The starting design was a 67-residue minibinder set against a HEPN domain-containing protein from the DPANN group, with its second and third helices facing the target. All structures and binding outcomes described here were computed rather than measured.

Target sequence: MEKKYLNELKFAEEFLEAAKRNLESSLRTSANRLYFAVEKAVISYFYFKNIKIPKNHQKLWELSAEHLGEECYQLLRRLYDLRMQADYGLTSVFTDLNQEILKENLAKAEFFINKVKENELDSARGKRMKEESKAE

Starting design: MEEVLREMRREGERIRREARRNGWPREKIRRELVYLFSEAEQKVAGDPEMEERLLQLGREITRRVQQ

Predicted starting complex, target first:
């Protein structure tokens, strides 16, 4: 049976690729996939560190700030707002959904997901990356 | 599961009525809808058919409230 953190990371990467594929053809699909890509990466990290996964989105984001940093928290908040616009048509409190904003956040999401993946690989080899996460 | 959607519909209508009656600013309306949808999503997580139905209902609620 595969470890839970590996399964979640695999989903995160699949969702990231789906977000990329849809960037030009469907902003709504791209935004939805992108939020969940980052969420899955956070869940992967929490499983890897044996951190209990909260069911509530706001608690998950708050915990991510603690363990992964303020930038992770802000990324989740902004992607969630874009996802709410995409899924439900809600009025934005940050920036209206558009291709340039989504492309910018996609780059940030990809960087974040790759960082999570590297941390999981480094810990498996007994090495500690120059990672600034003090929550560990 | 049908109860989750019925409750969601009732709460969406309450939000619509109160927002109009009390002149809620857009930010408050958004917070109420986000809370409603987030709670419903947690209750139906893992059920693709219910998730799709929730999505459609949420779009309907948003349209009605933001009109």
């Amino acid at each position: 049976m595969e470890k839970k953190y590996l399964n979640e990371l695999k989903f995160a990467e699949e969702f990231l690729e789906a977000a990329k594929r849809n960037l030009e053809s469907s902003l709504r699909t791209s935004a939805n996939r992108l939020y969940f890509a980052v969420e899955k990466a956070v869940i992967s990290y929490f499983y890897f560190k044996n951190i209990k996964i909260p069911k509530n989105h706001q608690k998950l984001w708050e915990l991510s700030a603690e363990h992964l940093g303020e930038e992770c928290y802000q990324l989740l908040r902004r992607l969630y707002d874009l996802r709410m616009q995409a899924d439900y048509g809600l009025t934005s409190v940050f920036t209206d959904l558009n291709q340039e904003i989504l492309k910018e956040n996609l780059a940030k999401a990809e960087f974040f997901i790759n960082k999570v993946k590297e941390n999981e690989l480094d810990s498996a080899r007994g090495k500690r990356m120059k990672e600034e996460s003090k929550a560990e | 599961m049908e109860e989750v959607l019925r409750e969601m519909r009732r709460e969406g209508e309450r939000i619509r009525r109160e927002a109009r009656r009390n002149g809620w600013p857009r930010e408050k309306i958004r917070r109420e809808l986000v809370y409603l949808f987030s709670e419903a999503e947690q209750k139906v997580a893992g059920d693709p058919e219910m998730e799709e139905r929730l999505l459609q209902l949420g779009r309907e609620i948003t349209r009605r409230v933001q009109q």

On the binder's second helix, Arg30 formed a salt bridge with the target's Asp81, Leu33 lay against target Leu90, and Ser38 hydrogen-bonded to target Tyr80. Binder Phe37 and Glu41 both met target Tyr88. From the third helix, Leu54, Leu55, Arg59, Thr62 and Gln66 lined the target's stretch from Asp87 to Thr91. Each step below changed the parent sequence, meaning the best design up to that point, and was compared with it.

## Step 1: Glu41Asp

Glu41Asp was predicted to impair binding severely. Glu41 had made a salt bridge with the target's Arg83 and a hydrogen bond to its Tyr88, and the variant had no reliable docked position. Aspartate keeps the charge but is one carbon shorter, which may make both partners harder to reach.

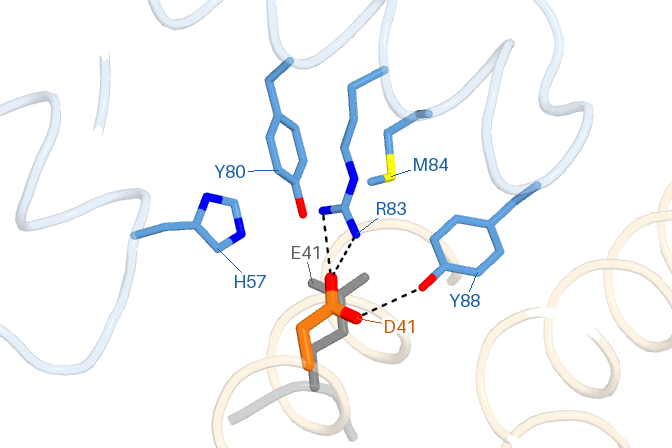
Glu41Asp near target Arg83 and Tyr88, with the old side chain in gray, the new one in orange and target residues in blue. In every panel, a dashed line is a polar contact in that particular model; the text follows the consensus of the predictions, so the two can differ.

## Step 2: Leu54Phe and Gln66Ala

Together, Leu54Phe and Gln66Ala caused a large drop in predicted binding. Leu54 had rested on the target's Tyr88, while Gln66 had hydrogen-bonded to its Gly89 and Thr91. No convincing complex emerged. Crowding by phenylalanine or the loss of glutamine's amide could have been responsible.

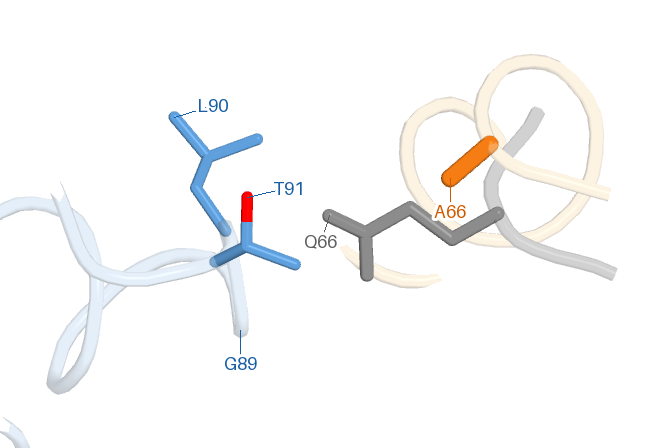
Gln66Ala beside target Gly89, Leu90 and Thr91.

## Step 3: Arg26Glu and Arg59Lys

Arg26Glu with Arg59Lys left predicted binding about the same, so the parent stayed. Binder position 26 only grazed the target's Thr91 with either charge. Lys59 lay against target Asp87 and Tyr88, giving up arginine's hydrogen bond to the Asp87 backbone but also its closeness to the like-charged target Arg28. Those effects may have offset each other.

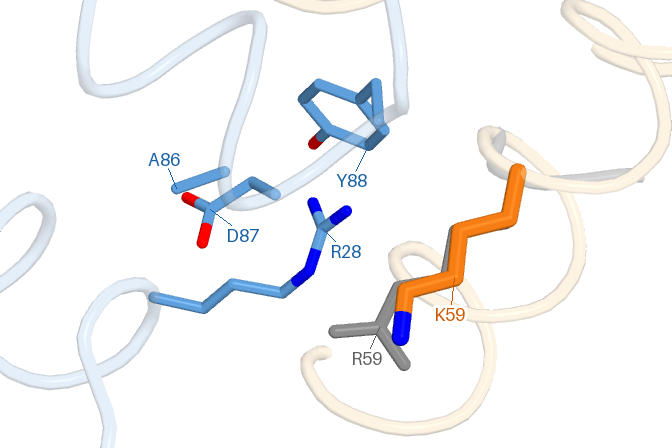
Arg59Lys near target Arg28, Asp87 and Tyr88.

## Step 4: Phe37Val and Glu41Trp

Combining Phe37Val and Glu41Trp was predicted to impair binding greatly, and the binder could not be placed with confidence. Both original residues had contacted the target's Tyr88. Valine offers that ring less surface, and bulky tryptophan cannot replace the salt bridge to target Arg83, so either swap could have contributed.

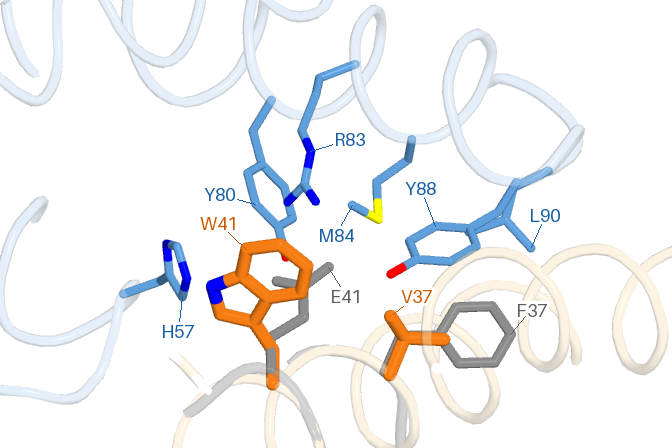
Phe37Val and Glu41Trp laid onto the earlier design's pose, near target Arg83, Tyr88 and Leu90.

## Step 5: Val34Thr

Val34Thr made no appreciable difference to predicted binding and was not kept. Both side chains merely brushed the target's Tyr80, Met84 and Leu90. Threonine has nearly the shape of valine, and such light contact probably put little penalty on its hydroxyl.

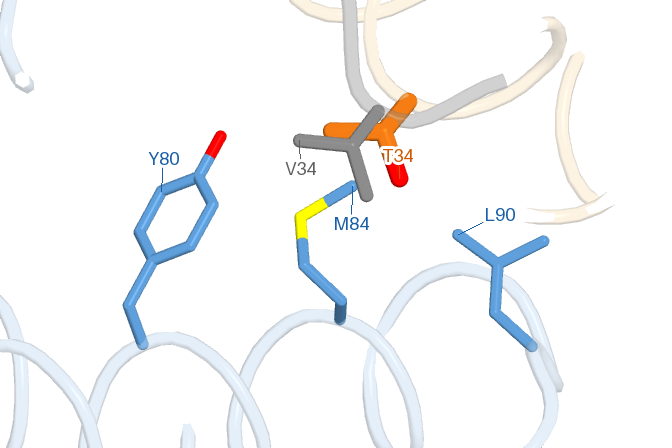
Val34Thr facing target Tyr80, Met84 and Leu90.

## Step 6: Phe37Met and Gln42Met

Predicted binding held steady with Phe37Met and Gln42Met, and the parent was retained. Met37 took over phenylalanine's contact with the target's Tyr88, suggesting that a flexible hydrophobic chain could stand in for the ring. Binder position 42 stayed peripheral, skimming target Asn56 and now Lys55 too.

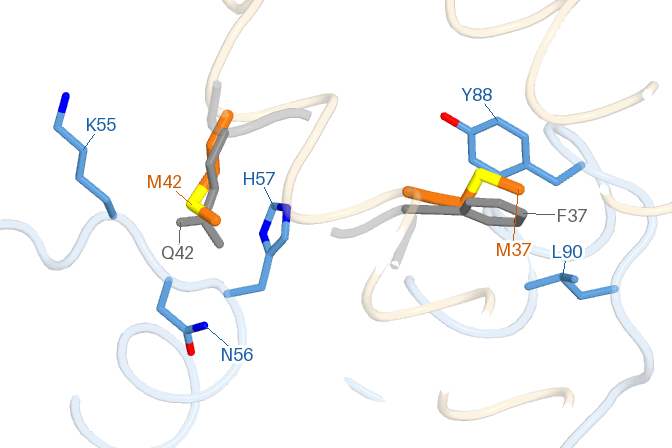
Phe37Met and Gln42Met with target Lys55, Asn56, Tyr88 and Leu90.

## Step 7: Phe37Trp

On its own, Phe37Trp was predicted to impair binding sharply. Phenylalanine had fitted against the target's Tyr88, whereas tryptophan gave no dependable binding arrangement. Its double ring was probably too large for the space.

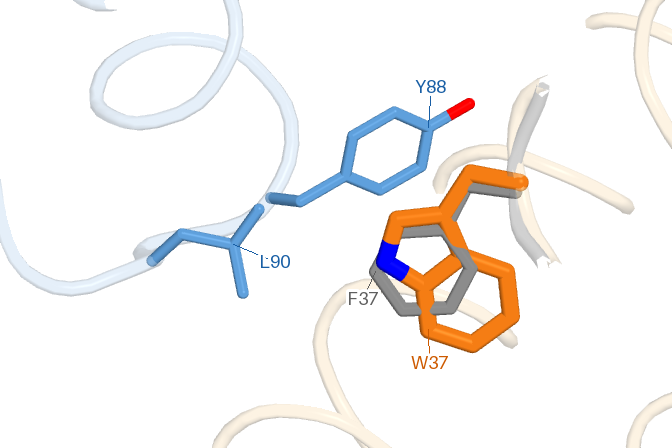
Phe37Trp next to target Tyr88 and Leu90.

## Step 8: Leu55Val

Leu55Val was predicted to leave binding essentially unchanged and was set aside. Valine still touched the target's Asp87 and Tyr88, and binder Arg59 added a hydrogen bond to the backbone of target Ala86. Leucine's extra length apparently contributed little.

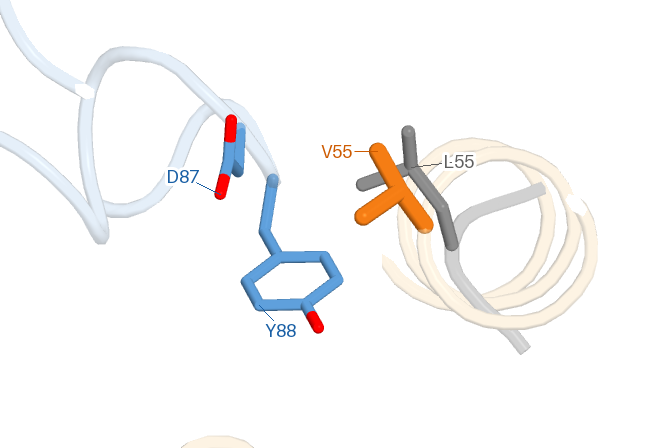
Leu55Val against target Asp87 and Tyr88.

## Step 9: Leu55Met and Arg59Asp

The pair Leu55Met and Arg59Asp was predicted to impair binding heavily. Met55 preserved leucine's contacts, and Asp59 turned the like-charge encounter with the target's Arg28 into a salt bridge. However, the hydrogen bonds from binder position 59 to the target's Asp87 backbone and from binder Gln66 to its Gly89 backbone disappeared. The contacts do not fully explain so large a loss, but the new charge pair did not prevent it.

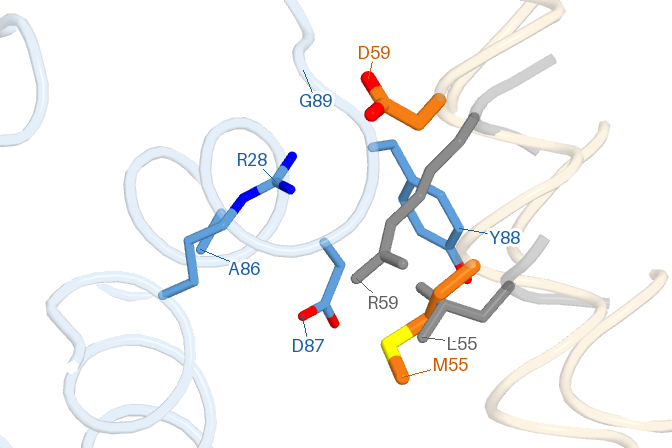
Leu55Met and Arg59Asp near target Arg28, Asp87 and Tyr88.

## Step 10: Leu55Tyr

Leu55Tyr was predicted to improve binding, and this variant became the parent sequence. Tyrosine kept leucine's contacts with the target's Asp87 and Tyr88 while adding hydrogen bonds to its Asn32 and Arg83. Binder Arg59 also settled against target Asp87, although Thr62 lost its packing against target Tyr88 and Gln66 lost its bonds to the target backbone. The likely advantage was a ring that preserved the packing while carrying a hydroxyl out to polar partners.

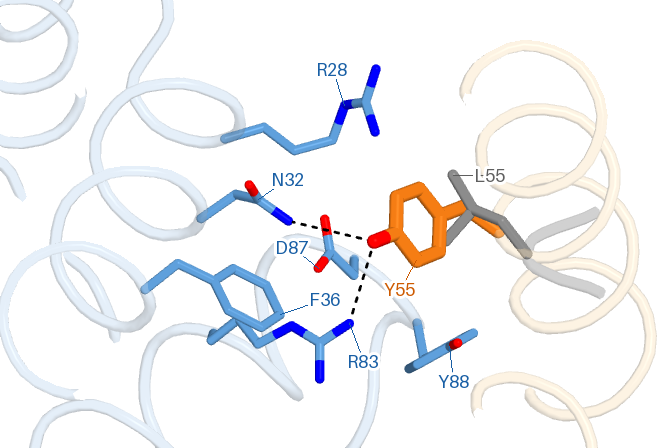
Leu55Tyr among target Asn32, Arg83, Asp87 and Tyr88.

## Step 11: Gly58Ala and Thr62Ile

With Gly58Ala and Thr62Ile, predicted binding fell steeply and no trustworthy complex formed. Gly58 had just touched the target's Tyr88, and Thr62 had hydrogen-bonded to that residue's backbone while lying against target Leu90. Both swaps add bulk and isoleucine removes the hydroxyl, so crowding and a lost bond are both plausible causes.

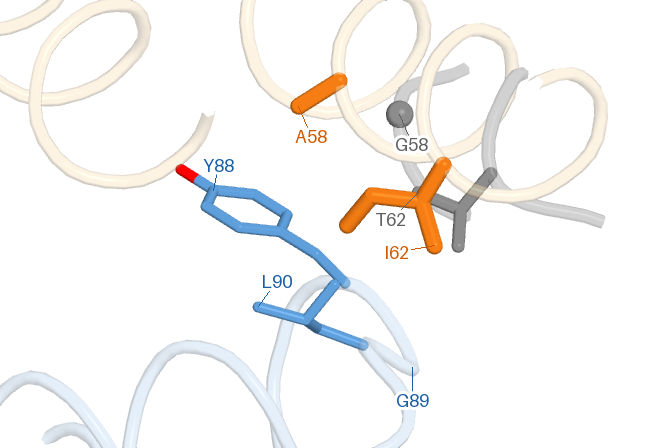
Gly58Ala and Thr62Ile beside target Tyr88, Gly89 and Leu90.

## Step 12: Phe37Leu and Arg59Lys

Phe37Leu plus Arg59Lys had little net effect on predicted binding, and neither was carried forward. Leu37 reached the target's Met84 as well as Tyr88, while Lys59 stayed on Tyr88 but let go of target Asp87. Binder Thr62 and Gln66 gained contacts, whereas Ser38 and Tyr55 lost hydrogen bonds to target Tyr80 and Asn32, respectively. Gains and losses seem to have balanced.

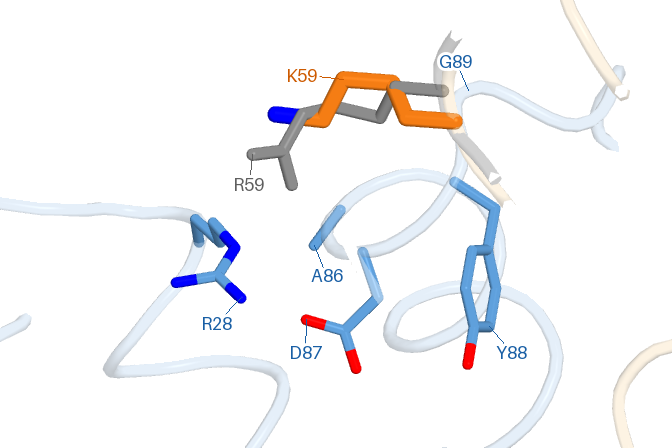
Arg59Lys with target Arg28, Asp87 and Tyr88.

## Step 13: Phe37Val

Phe37Val alone was predicted to impair binding. Valine still touched the target's Tyr88, and binder Gln66 regained hydrogen bonds to the backbone of target Gly89 and Thr91. The short, branched side chain probably filled the space less well than phenylalanine, methionine or leucine.

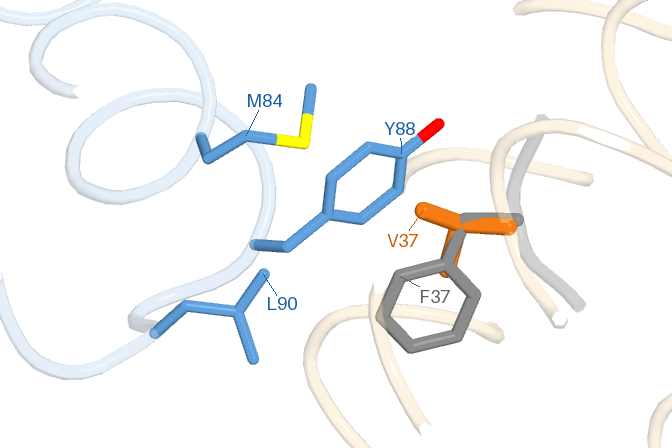
Phe37Val near target Met84, Tyr88 and Leu90.

## Step 14: Arg30Thr and Leu54Tyr

Arg30Thr with Leu54Tyr was predicted to impair binding drastically, leaving the docking uncertain. Arg30 had paired with the target's Asp81, bonded to its Thr91 backbone and leaned on its Val93. Threonine lacks the charge and reach for that role, and tyrosine at binder position 54 may also have crowded target Tyr88.

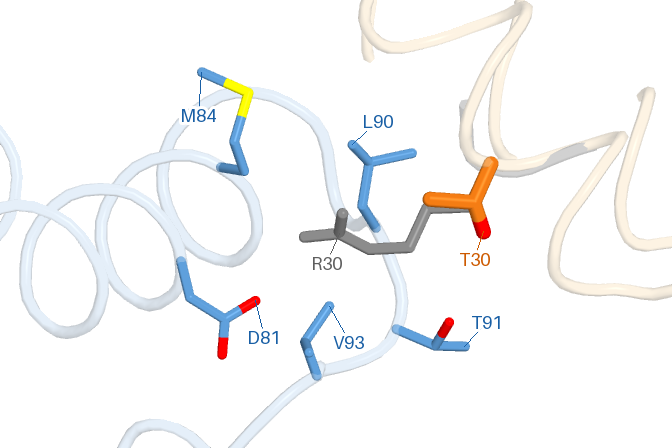
Arg30Thr laid onto the earlier design's pose, near target Asp81, Thr91 and Val93.

## Step 15: Tyr35Lys and Gln42Lys

Tyr35Lys and Gln42Lys were together predicted to improve binding, and both entered the parent sequence. Binder position 35 had no consistent target contact before or after, and position 42 only brushed the target's Lys55 in either form. The contacts do not explain the gain, and neither swap can be credited separately.

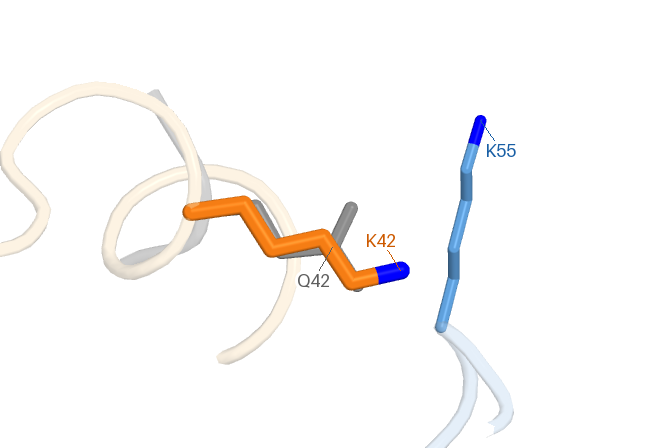
Gln42Lys near target Lys55.

## Step 16: Glu41Asp and Arg59Trp

Pairing Glu41Asp with Arg59Trp lowered predicted binding. This time Asp41 kept glutamate's contacts with the target's Arg83 and Tyr88. Trp59 lay against target Arg28, Tyr88 and Gly89 and hydrogen-bonded to the Ala86 and Asp87 backbone. The contacts show no obvious defect, though the shorter acid had also fared poorly alone.

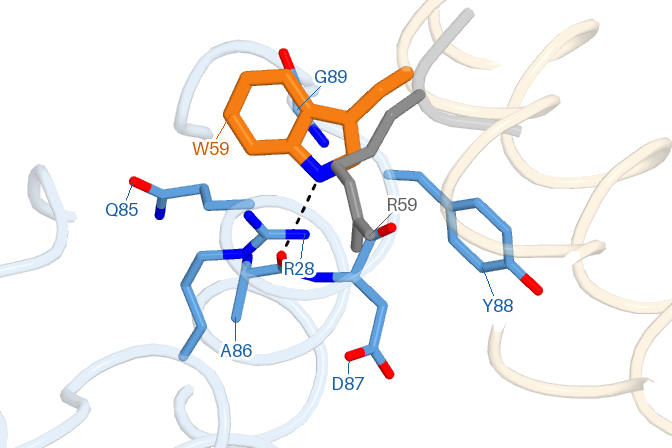
Arg59Trp among target Arg28, Ala86, Asp87, Tyr88 and Gly89.

## Step 17: Arg30Met and Lys42Arg

Arg30Met and Lys42Arg were jointly predicted to impair binding. Met30 only rested on the target's Thr91, losing arginine's salt bridge to Asp81, backbone hydrogen bond and contact with Val93. Arg42 lost lysine's faint touch on target Lys55. Small gains by binder Arg59 and Gln66 did not compensate, and the missing salt bridge is the likeliest cause, though it was not isolated.

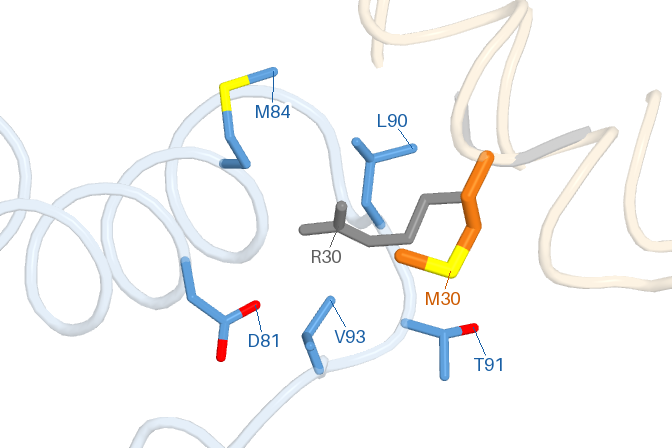
Arg30Met beside target Asp81, Thr91 and Val93.

## Step 18: Phe37Gln and Leu54Phe

Phe37Gln with Leu54Phe produced a major loss of predicted binding, with no credible bound arrangement. Phe37 had lain against the target's Tyr88 and Leu90, and Leu54 against Tyr88. A polar amide on that hydrophobic patch, a bulkier ring beside it, or both could account for this.

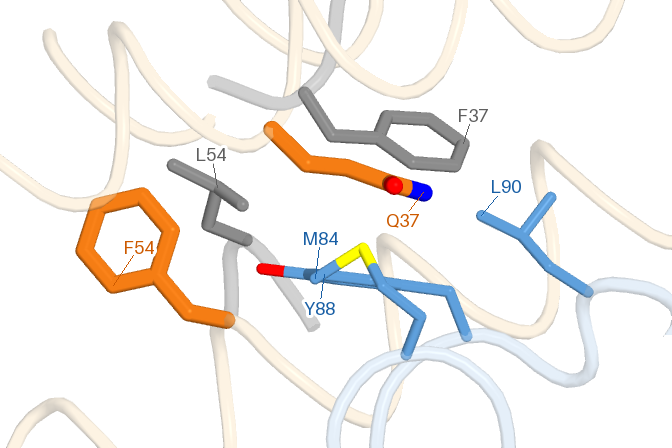
Phe37Gln and Leu54Phe around target Met84, Tyr88 and Leu90.

## The final design and what the target wants

The best design was the one from step 15, carrying Tyr35Lys, Gln42Lys and Leu55Tyr. It was predicted to bind far better than the start, with a confidently modelled interface.

Final design: MEEVLREMRREGERIRREARRNGWPREKIRRELVKLFSEAEKKVAGDPEMEERLYQLGREITRRVQQ

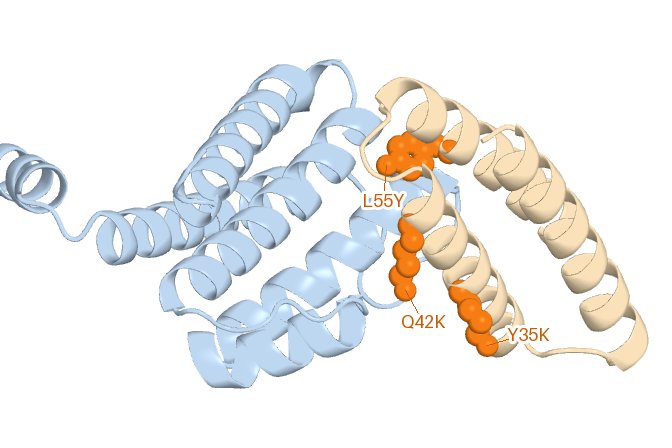
The final complex, with the target in pale blue, the binder in pale orange and side chains that differ from the start as orange spheres.

The predictions favor a binder that closely surrounds the target's Tyr88. Binder position 37 needs a medium-to-large hydrophobic residue: phenylalanine served, and methionine and leucine were tolerated alongside other swaps, but valine and tryptophan fared worse. Position 55 favors tyrosine, whose hydroxyl reached target Asn32 in the final model. Position 41 favors glutamate, spanning target Arg83 and Tyr88, and position 30 favors arginine, opposite target Asp81. Arginine or lysine suits position 59 despite the nearby target Arg28. Binder Leu33 and Ser38, never varied, added contacts with target Leu90 and Tyr80, and the lysines at 35 and 42 were favored as a pair for reasons that remain unclear.

The predictions argue against shortening Glu41 or placing an acid at 59 simply to match a charge. They also discourage aromatic replacements for Leu54 and extra bulk at Gly58 and Thr62, though these changes, like the acid at 59, were only tested in combination.